Tuning an antibody Fv against a Pseudomonas type VI secretion protein

The target, a type VI secretion protein from Pseudomonas, or possibly one domain of it: MSLRFVSPPPVPLGSITTAFPSSLRLEAEGLSQILGLTRLATHRGIEVKIGEENLIIPYRIHHEGDEQACGQLTGVQSILYSCLLTRHYDGRVRQRQLECILSVHEPWIVPFVFQLTGEYVIEILNTVEAHLSEISPTLYGSFIRDNQNYFQATQDRMISYWDCYYRTQYKHRSDYVGFQVFSKFHEFAENY

The starting Fv, with heavy (H:) and light (L:) chains each numbered sequentially: VH: EVKLEESGGGLVQAGGSMKLSCVASGFIFSFYDMNWVRQSPEKGLEWVAEIESPSFGGATHYAESVKGRFSISRDDSRSTVYLQMNNLRAEDTGIYYCTRSLGMSPNKLDYWGQGTSVTVSS VL: DIVLTQSPASLAVSPGQRATISCRPSESVDTEKTSHMNWFQQKPGQPPKLLIYAASNLHSGVPARFTGSGSGTDFSLNIHPMEEDDIAMYFCQQNYQLPATFGGGTKLEIK

Here is the predicted structure of the unmutated complex.
């Protein structure tokens, strides 16, 4: 019988605008109209705190891209779209979009990067690890302190995937990239 | 501020029992593996027991010299780790330290309590 | 059990000079990516304090004059320049496998 933190229950998205701060509402509405994202309203996600607002980060999305429609996006809308695509069902899409958003130093980016660290695809964790010196310790530290239940659930998910898929190859915890990434996240939360 | 505060030590007769407690504050206790390490002039520093974070199933491990006699446990709701010591021997005499390592960074014993003294008389 | 042999048992060093302490495990403490050797400082009446982890990484708040090096079965702690505040016992510790074991210690003194 194991003792584990219980993951927060998923909540309905309602609109893709709920994944972003209210200051970005118009940009998110425009993105939704251009790419036809109203059907994502029934997708479920996890609630996180950013500043004084609660955002809902989709758990997974089923969405086929439209390259021609992407050409109509503003620079901000392109970043918002990349954030949503980190929730795509195809891990290769998630990884490519992660690389696009890692350089963006906004608080509302952080949960999209963070959600990916709880996934089973080791290449995604390797991408985060490779960029740890480039992300903002202050933004990630603040996010972790404001979202401790979410942090614990994500950490527990990373541990579960290590135990299920990677433990045979990486028996010592310090050799598995997930523990290296989360050890750094603890440092950010304590020192920044 | 991280704090680990041991208590429960003292004088005990050989064959007796004693329970040590370590109360933690200033960090999220459930993220940490907790350890007891003892120190004596004769044997130096000696690892005694470990209990892992609940995230790793709370597994317990013991030094061979104490296996079957000592039992480590934790109460995460009270941020406390315990060491139940039974059938004590003279060689169990020493200063018992409570120490932590982040479950994500195993075996990095990055904070130690001040210790509690255990003396086993024959 | 992995036995850690520290040398010397005692060392006296003048301020400003270099102190070198050796730790030799009875078997390799390396995994594919990490050397699982740590170093601790202990002053009289105090618990051990972590200095170096994973052979060469400086723990937060530890002065840069402390340097760890080595791999496999041969590890060193280097203190340069030596300061009076560094008078203490020094222990190596492996966490490659249970039971975690410690070296016998090295007493560092002012010459």
């Amino acid at each position: 019988m194991s003792l584990r933190f219980v993951s927060p229950p998923p909540v309905p998205l309602g609109s893709i605008t709920t994944a972003f701060p209210s200051s970005l509402r118009l940009e998110a509405e425009g993105l939704s109209q251009i790419l036809g994202l109203t059907r994502l309203a029934t997708h479920r996600g996890i609630e996180v705190k950013i500043g004084e607002e609660n955002l809902i980060i989709p758990y997974r999305i089923h969405h086929e891209g439209d390259e021609q429609a992407c050409g109509q996006l503003t620079g901000v809308q392109s970043i918002l779209y990349s954030c949503l695509l980190t929730r795509h069902y195809d891990g290769r899409v998630r990884q490519r979009q992660l690389e696009c958003i890692l350089s963006v130093h906004e608080p509302w980016i952080v949960p999209f990067v963070f959600q990916l660290t709880g996934e089973y695809v080791i290449e995604i964790l390797n991408t985060v690890e490779a960029h740890l010196s480039e992300i903002s310790p202050t933004l990630y530290g603040s996010f972790i302190r404001d979202n401790q239940n979410y942090f614990q659930a994500t950490q527990d998910r990373m541990i579960s995937y290590w135990d299920c898929y990677y433990r045979t190859q990486y028996k010592h915890r310090s050799d598995y990239v997930g523990f290296q990434v989360f050890s750094k996240f603890h440092e950010f939360a304590e020192n920044y | 501020e991280v704090k680990l505060e041991e208590s429960g030590g003292g004088l005990v007769q050989a064959g007796g029992s004693m329970k040590l407690s370590c109360v933690a504050s200033g960090f999220i206790f459930s993220f940490y593996d907790m350890n007891w390490v003892r120190q004596s002039p004769e044997k130096g520093l000696e690892w005694v027991a470990e209990i892992e974070s609940p995230s790793f199933g709370g597994a317990t491990h013991y030094a061979e010299s104490v296996k079957g006699r000592f039992s480590i446990s934790r109460d995460d709701s009270r941020s406390t780790v315990y060491l139940q010591m039974n059938n004590l021997r003279a060689e169990d005499t020493g200063i018992y330290y409570c120490t932590r390592s982040l479950g994500m960074s195993p075996n990095k014993l990055d904070y130690w309590g001040q210790g509690t003294s255990v003396t086993v008389s024959s | 059990d992995i036995v850690l042999t520290q040398s010397p048992a005692s060392l006296a060093v003048s301020p400003g000079q270099r102190a070198t302490i050796s730790c030799r495990p009875s078997e390799s403490v390396d995994t594919e990516k990490t050397s699982h050797m740590n170093w601790f400082q202990q002053k009289p009446g105090q618990p051990p304090k972590l200095l170096i982890y994973a052979a060469s990484n400086l723990h937060s708040g530890v002065p840069a004059r402390f340097t760890g090096s080595g791999s496999g079965t041969d590890f060193s702690l280097n203190i340069h320049p030596m300061e009076e505040d560094d008078i203490a016992m020094y222990f190596c510790q492996q966490n490659y496998q249970l039971p975690a074991t410690f070296g016998g210690g090295t007493k560092l003194e002012i010459k």

All structures and binding changes here are computed predictions, not measurements.

Trial 1. Incorporating H:G103F is predicted to reduce affinity sharply. The backbone of this CDR-H3 glycine hydrogen-bonds to target R173, whereas the variant has no reliable binding pose. The loop may need glycine's flexibility or small size. The starting design remains the parent sequence.

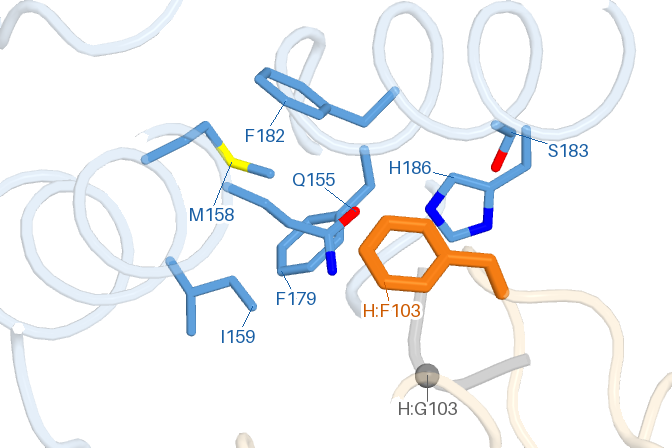
H:G103F near target Q155, F179 and F182, with the old side chain gray, the new one orange and target residues blue. These views use one predicted model apiece and draw its polar contacts as dashes; the text counts only contacts that most of the models share.

Trial 2. Introducing H:D33F is expected to raise binding, and the swap is kept. In CDR-H1, a salt bridge to target R173 gives way to a glancing contact. H:S55 gains hydrogen bonds to target Q152 and Q155, while H:S105 trades one to S183 for packing on S174. H:M104 loses contact with target I159, and H:P106 with R173. The benefit may come from this resettling, or from no longer having to strip water from an aspartate.

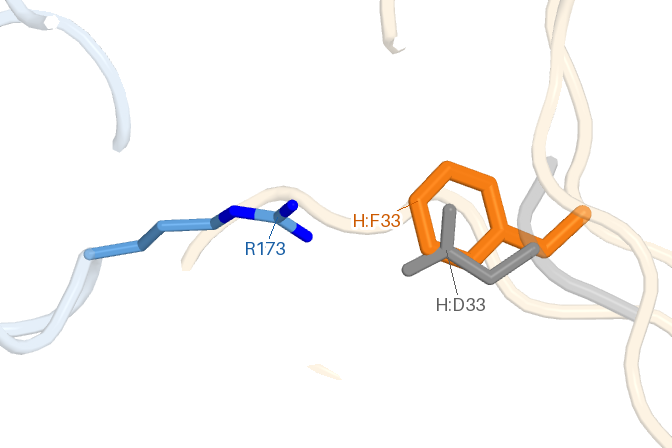
H:D33F beside target R173.

Trial 3. The H:G57P, L:H36K variant looks like a much worse binder than the parent sequence in the model. H:G57 in CDR-H2 has no stable target contact, while L:H36 in CDR-L1 hydrogen-bonds to target S174. A flexible, charged lysine may replace that ring poorly, but the variant's pose is uncertain and neither swap is tested alone.

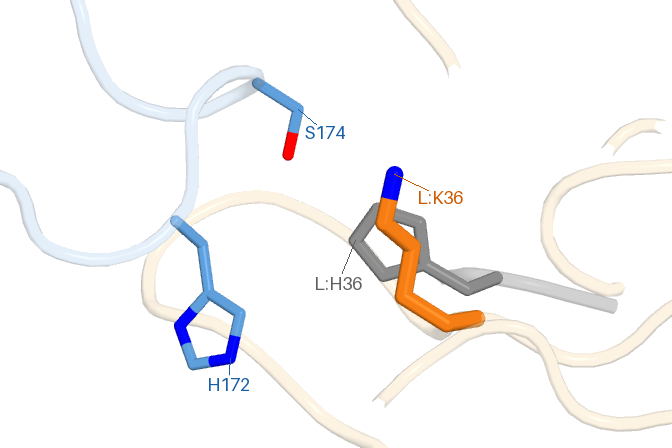
L:H36K with target H172 and S174.

Trial 4. Incorporating H:G57W, H:M104L and L:H36T is predicted to reduce affinity. The tryptophan reaches target I159 and D163. In CDR-H3, leucine keeps methionine's packing on target F179, F182 and S183, exchanging Q155 for H186. However, L:T36 loses the hydrogen bond to target S174, and H:S55 loses those to Q155 and D156. The added packing may not repay these polar losses.

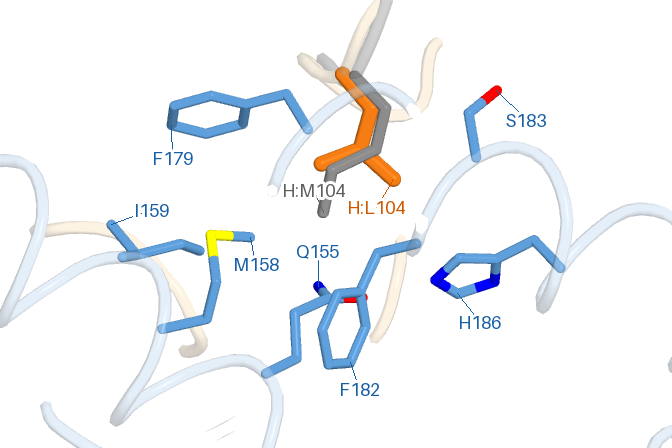
H:M104L among target Q155, F179, F182, S183 and H186.

Trial 5. Introducing H:S55K is expected to lower binding greatly. This CDR-H2 serine hydrogen-bonds to target Q152, Q155 and D156, all on one helix. Lysine could in principle pair with D156, yet no dependable pose emerges, suggesting it is too long for the site.

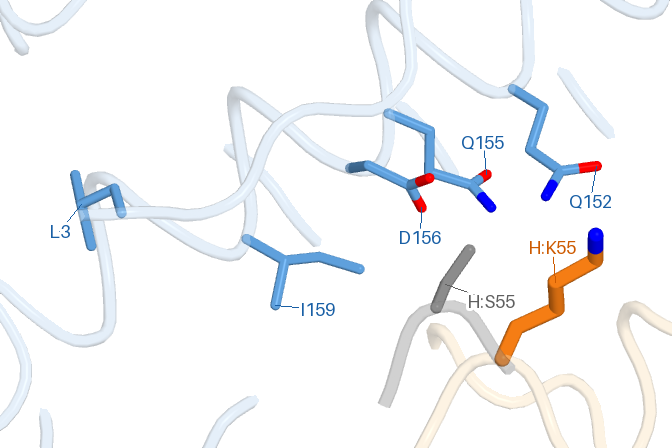
H:S55K facing target Q152, Q155 and D156.

Trial 6. The H:S105Q, L:T31H variant is modelled as a far weaker binder than the parent sequence. H:S105 in CDR-H3 rests on target S174 and bonds to S183 through its backbone. L:T31 in CDR-L1 lies against target H172 and hydrogen-bonds to S174. Enlarging both may crowd this patch, though the model cannot place the variant with confidence.

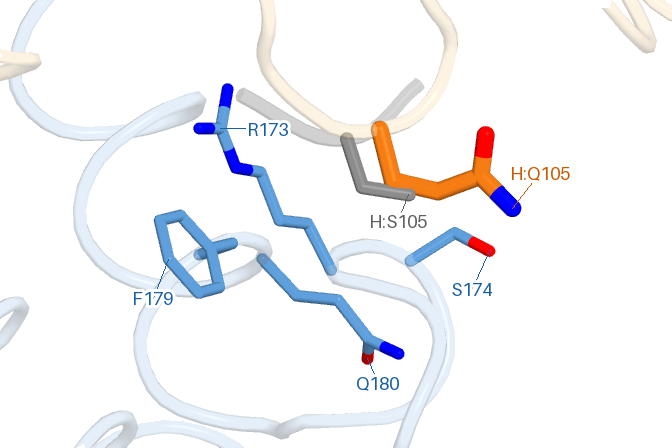
H:S105Q near target S174, F179 and Q180.

Trial 7. Incorporating H:G57P and H:P106D is predicted to boost affinity, and both join the parent sequence. H:P57 only grazes target R4, and H:D106 brushes S183 as the proline did. The clearer change is next door, where H:S105 gains packing on target F179 and Q180 and recovers its side-chain hydrogen bond to S183. Moving the prolines may let the loops seat better. Since H:G57P is tolerated here, L:H36K becomes the likelier problem in trial 3.

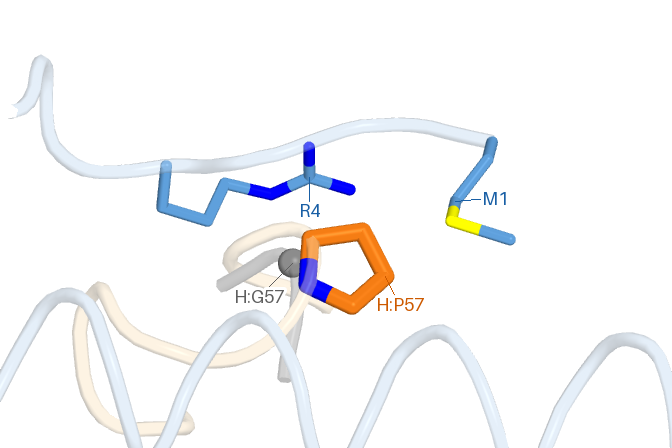
H:G57P near target M1 and R4.

Trial 8. Introducing H:G103F and H:S105D is expected to lower binding steeply. The phenylalanine keeps the backbone bond to target R173 and packs on Q155 and F179, while H:D106 gains a salt bridge to R173. But H:D105 retains none of serine's contacts with target S174, F179, Q180 and S183. Both swaps may contribute, as H:G103F fares badly alone in trial 1.

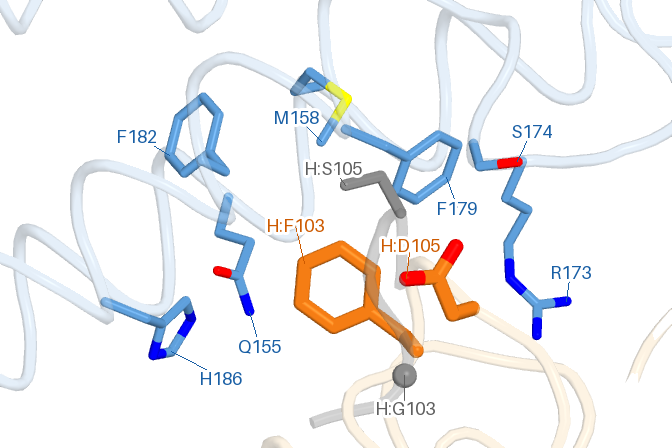
H:G103F and H:S105D with target Q155, R173, S174 and F179.

Trial 9. The H:Y32F, H:P54G, L:T31S variant looks like a better binder in the model and becomes the parent sequence. H:F32 in CDR-H1 gives up tyrosine's hydrogen bond to target E190, and H:G54 in CDR-H2 gives up proline's packing on F5. L:S31 preserves threonine's contacts with target H172, S174 and D175. H:F31 gains packing on target Q148, but other contacts disappear, including the bond from H:S55 to D156. These changes do not readily explain the improvement, and no single swap can be credited.

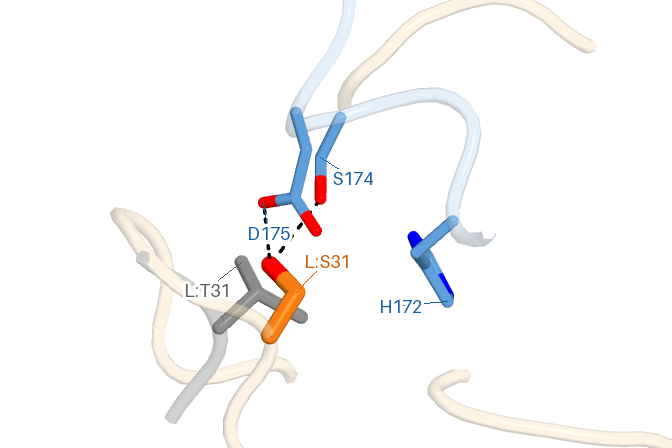
L:T31S against target H172, S174 and D175.

Trial 10. Incorporating H:F33Y and H:L102F is predicted to reduce affinity substantially. The tyrosine adds a hydrogen bond to target R173, and H:S55 regains its bond to D156. In CDR-H3, phenylalanine sits against target H186, as leucine does. The contacts leave the drop unexplained, and show that extra hydrogen bonds do not guarantee a better design.

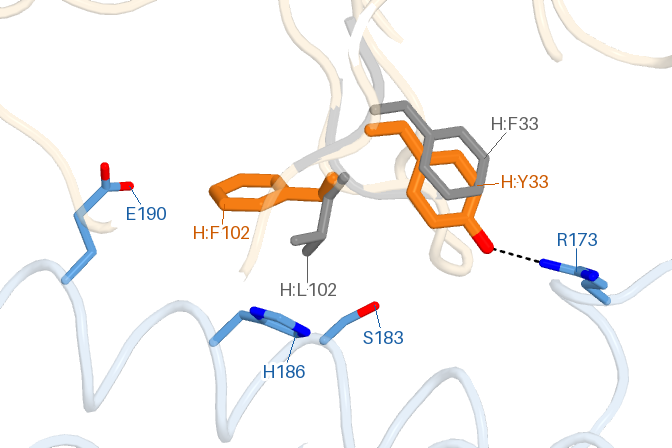
H:L102F and H:F33Y with target R173, S183 and H186.

Trial 11. Introducing H:F31W and L:S31D is expected to weaken binding severely, and the pose becomes unreliable. H:F31 in CDR-H1 nestles among target I144, Q148, F151 and H186, where tryptophan may be too large. L:S31 hydrogen-bonds to target S174 and D175, so an aspartate there would face a like charge. Either could be responsible.

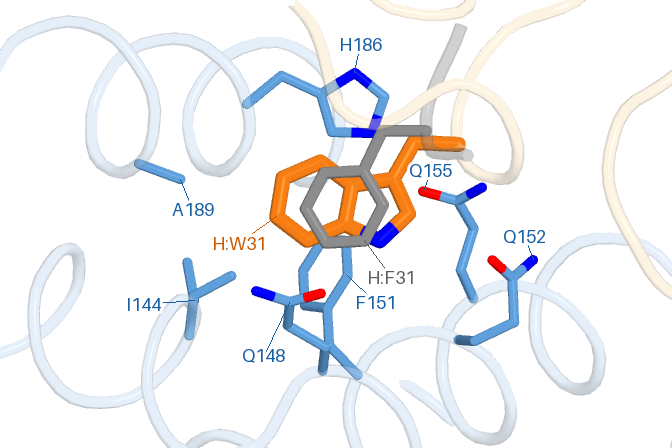
H:F31W among target I144, Q148, F151 and H186.

Trial 12. The H:F31Y, H:S105N variant is modelled as a much poorer binder than the parent sequence, with no trustworthy pose. Tyrosine would bring a hydroxyl into the partly hydrophobic site around target I144 and F151. Asparagine would put a bulkier group where serine fits against target F179 and bonds to S183. Their effects cannot be separated.

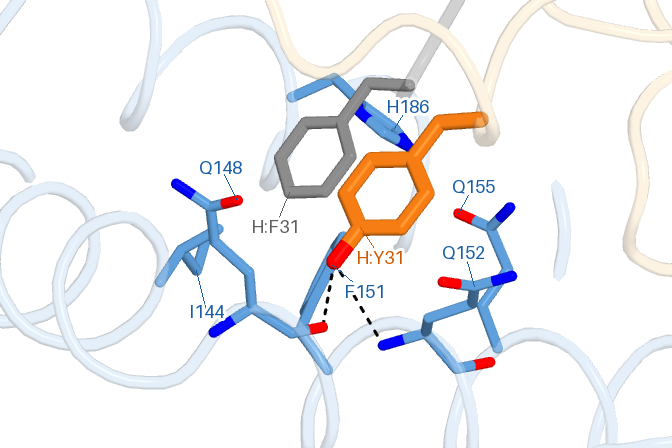
H:F31Y beside target I144, Q148, F151 and H186.

Trial 13. Incorporating L:E32K is predicted to leave affinity about the same, so the swap is not kept. In CDR-L1, lysine removes a like-charge pairing with target D175, keeps the packing and backbone bond to it, and adds a hydrogen bond to the Q169 backbone. Meanwhile, L:K33 loses its own backbone bond to D175. Gains and losses may cancel.

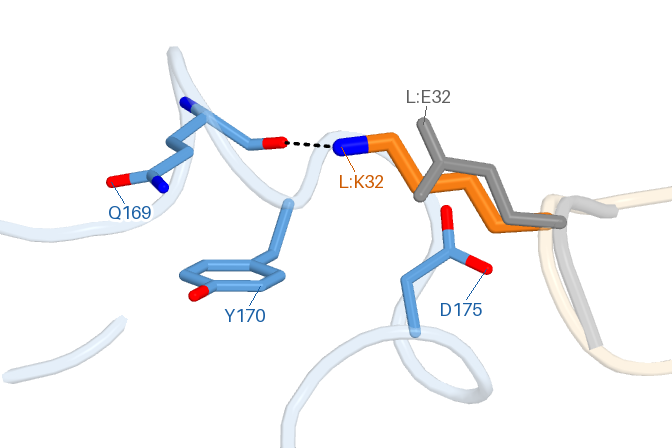
L:E32K with target Q169, Y170 and D175.

Trial 14. Introducing H:I28T and H:L102Y is expected to lower binding considerably. In CDR-H1, the smaller threonine loses most of isoleucine's contact with target Q148, and H:F31 slips off I144. H:Y102 still lies on target H186. Together with trial 10, this hints that aromatic rings suit H:102 poorly, although neither trial isolates that position.

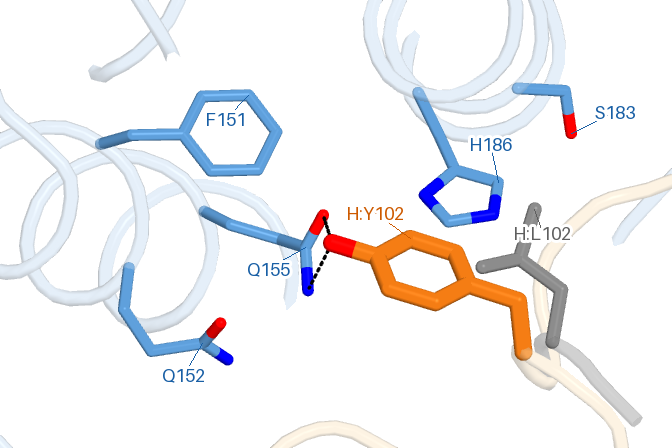
H:L102Y near target F151, S183 and H186.

Trial 15. The H:I28N, H:F56Y, H:S105Y variant looks far weaker than the parent sequence in the model. The swaps alter the packing of H:I28 on target Q148, the faint touch of CDR-H2's H:F56 on target L3, and the hydrogen bonds of H:S105 to target S183. With no well-defined pose, the cause stays open.

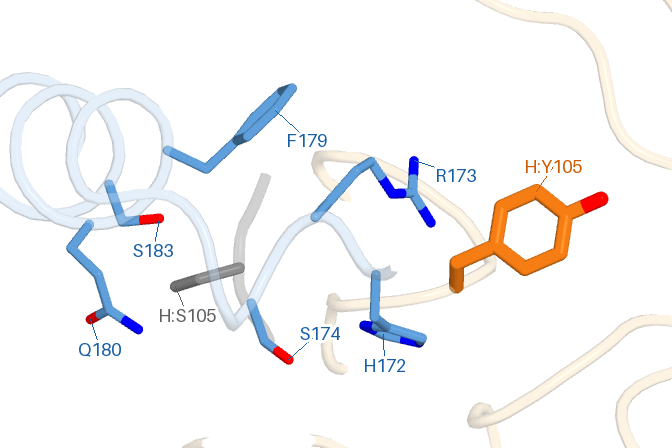
H:S105Y laid onto the parent sequence's pose, near target S174, F179, Q180 and S183.

Trial 16. Incorporating H:S105Y alone is predicted to reduce affinity. Tyrosine packs on target S174, Q180 and S183 but loses F179 and both hydrogen bonds to S183, from which H:M104 also pulls away. The ring probably holds the loop off the helix. The drop is milder than in trial 15, so the other swaps there likely add harm.

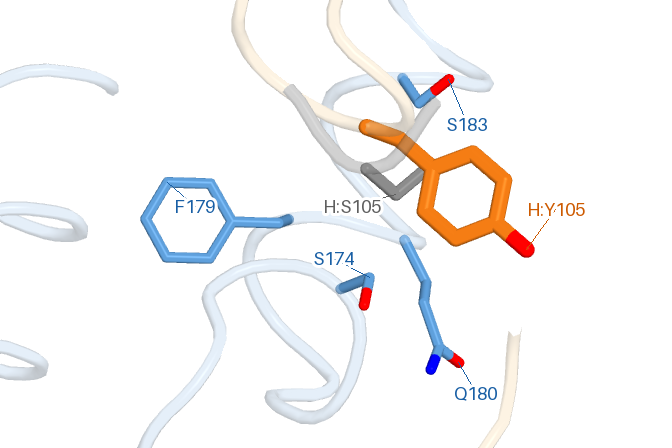
H:S105Y against target S174, F179, Q180 and S183.

The best design carries H:Y32F, H:D33F, H:P54G, H:G57P, H:P106D and L:T31S. It has a confidently modelled interface and is predicted to bind far better than the start.

Its sequence: VH: EVKLEESGGGLVQAGGSMKLSCVASGFIFSFFFMNWVRQSPEKGLEWVAEIESGSFPGATHYAESVKGRFSISRDDSRSTVYLQMNNLRAEDTGIYYCTRSLGMSDNKLDYWGQGTSVTVSS VL: DIVLTQSPASLAVSPGQRATISCRPSESVDSEKTSHMNWFQQKPGQPPKLLIYAASNLHSGVPARFTGSGSGTDFSLNIHPMEEDDIAMYFCQQNYQLPATFGGGTKLEIK

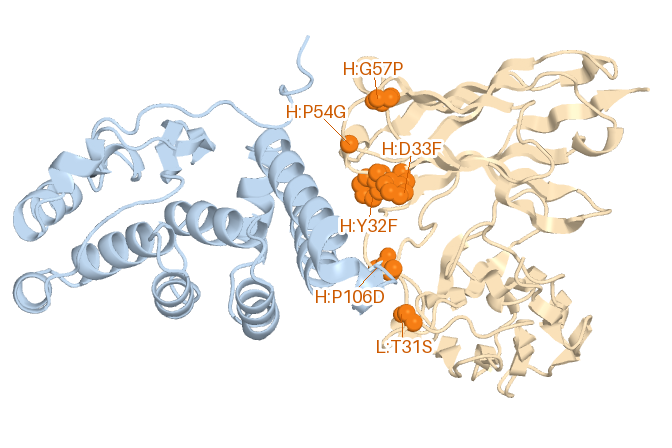
The final complex, with the target pale blue, the binder pale orange and the changed side chains as orange spheres.

The predictions favor a CDR-H3 that fits closely against the target's helices. It needs glycine at H:103, bonding to R173, and a small hydroxyl at H:105, bonding to S183. The best design also keeps H:L102 on H186, H:M104 on Q155, F179 and S183, and a salt bridge from H:R100 to E190. In CDR-H1, hydrophobic H:I28 and H:F31 cover the target's I144, Q148 and F151 patch, and phenylalanine is preferred to aspartate at H:33. CDR-L1 holds target H172, S174 and D175 through a small hydroxyl at L:31, histidine at L:36 and backbone bonds from L:32 and L:33.

The clearest things to avoid are phenylalanine at H:103, lysine at H:55 and tyrosine at H:105. Combined swaps also argue, less firmly, against other replacements for H:S105, bulkier side chains at H:31, H:102 or L:31, and polar ones at H:28. Overall, the predictions favor preserving these close contacts and varying the lightly engaged positions around them.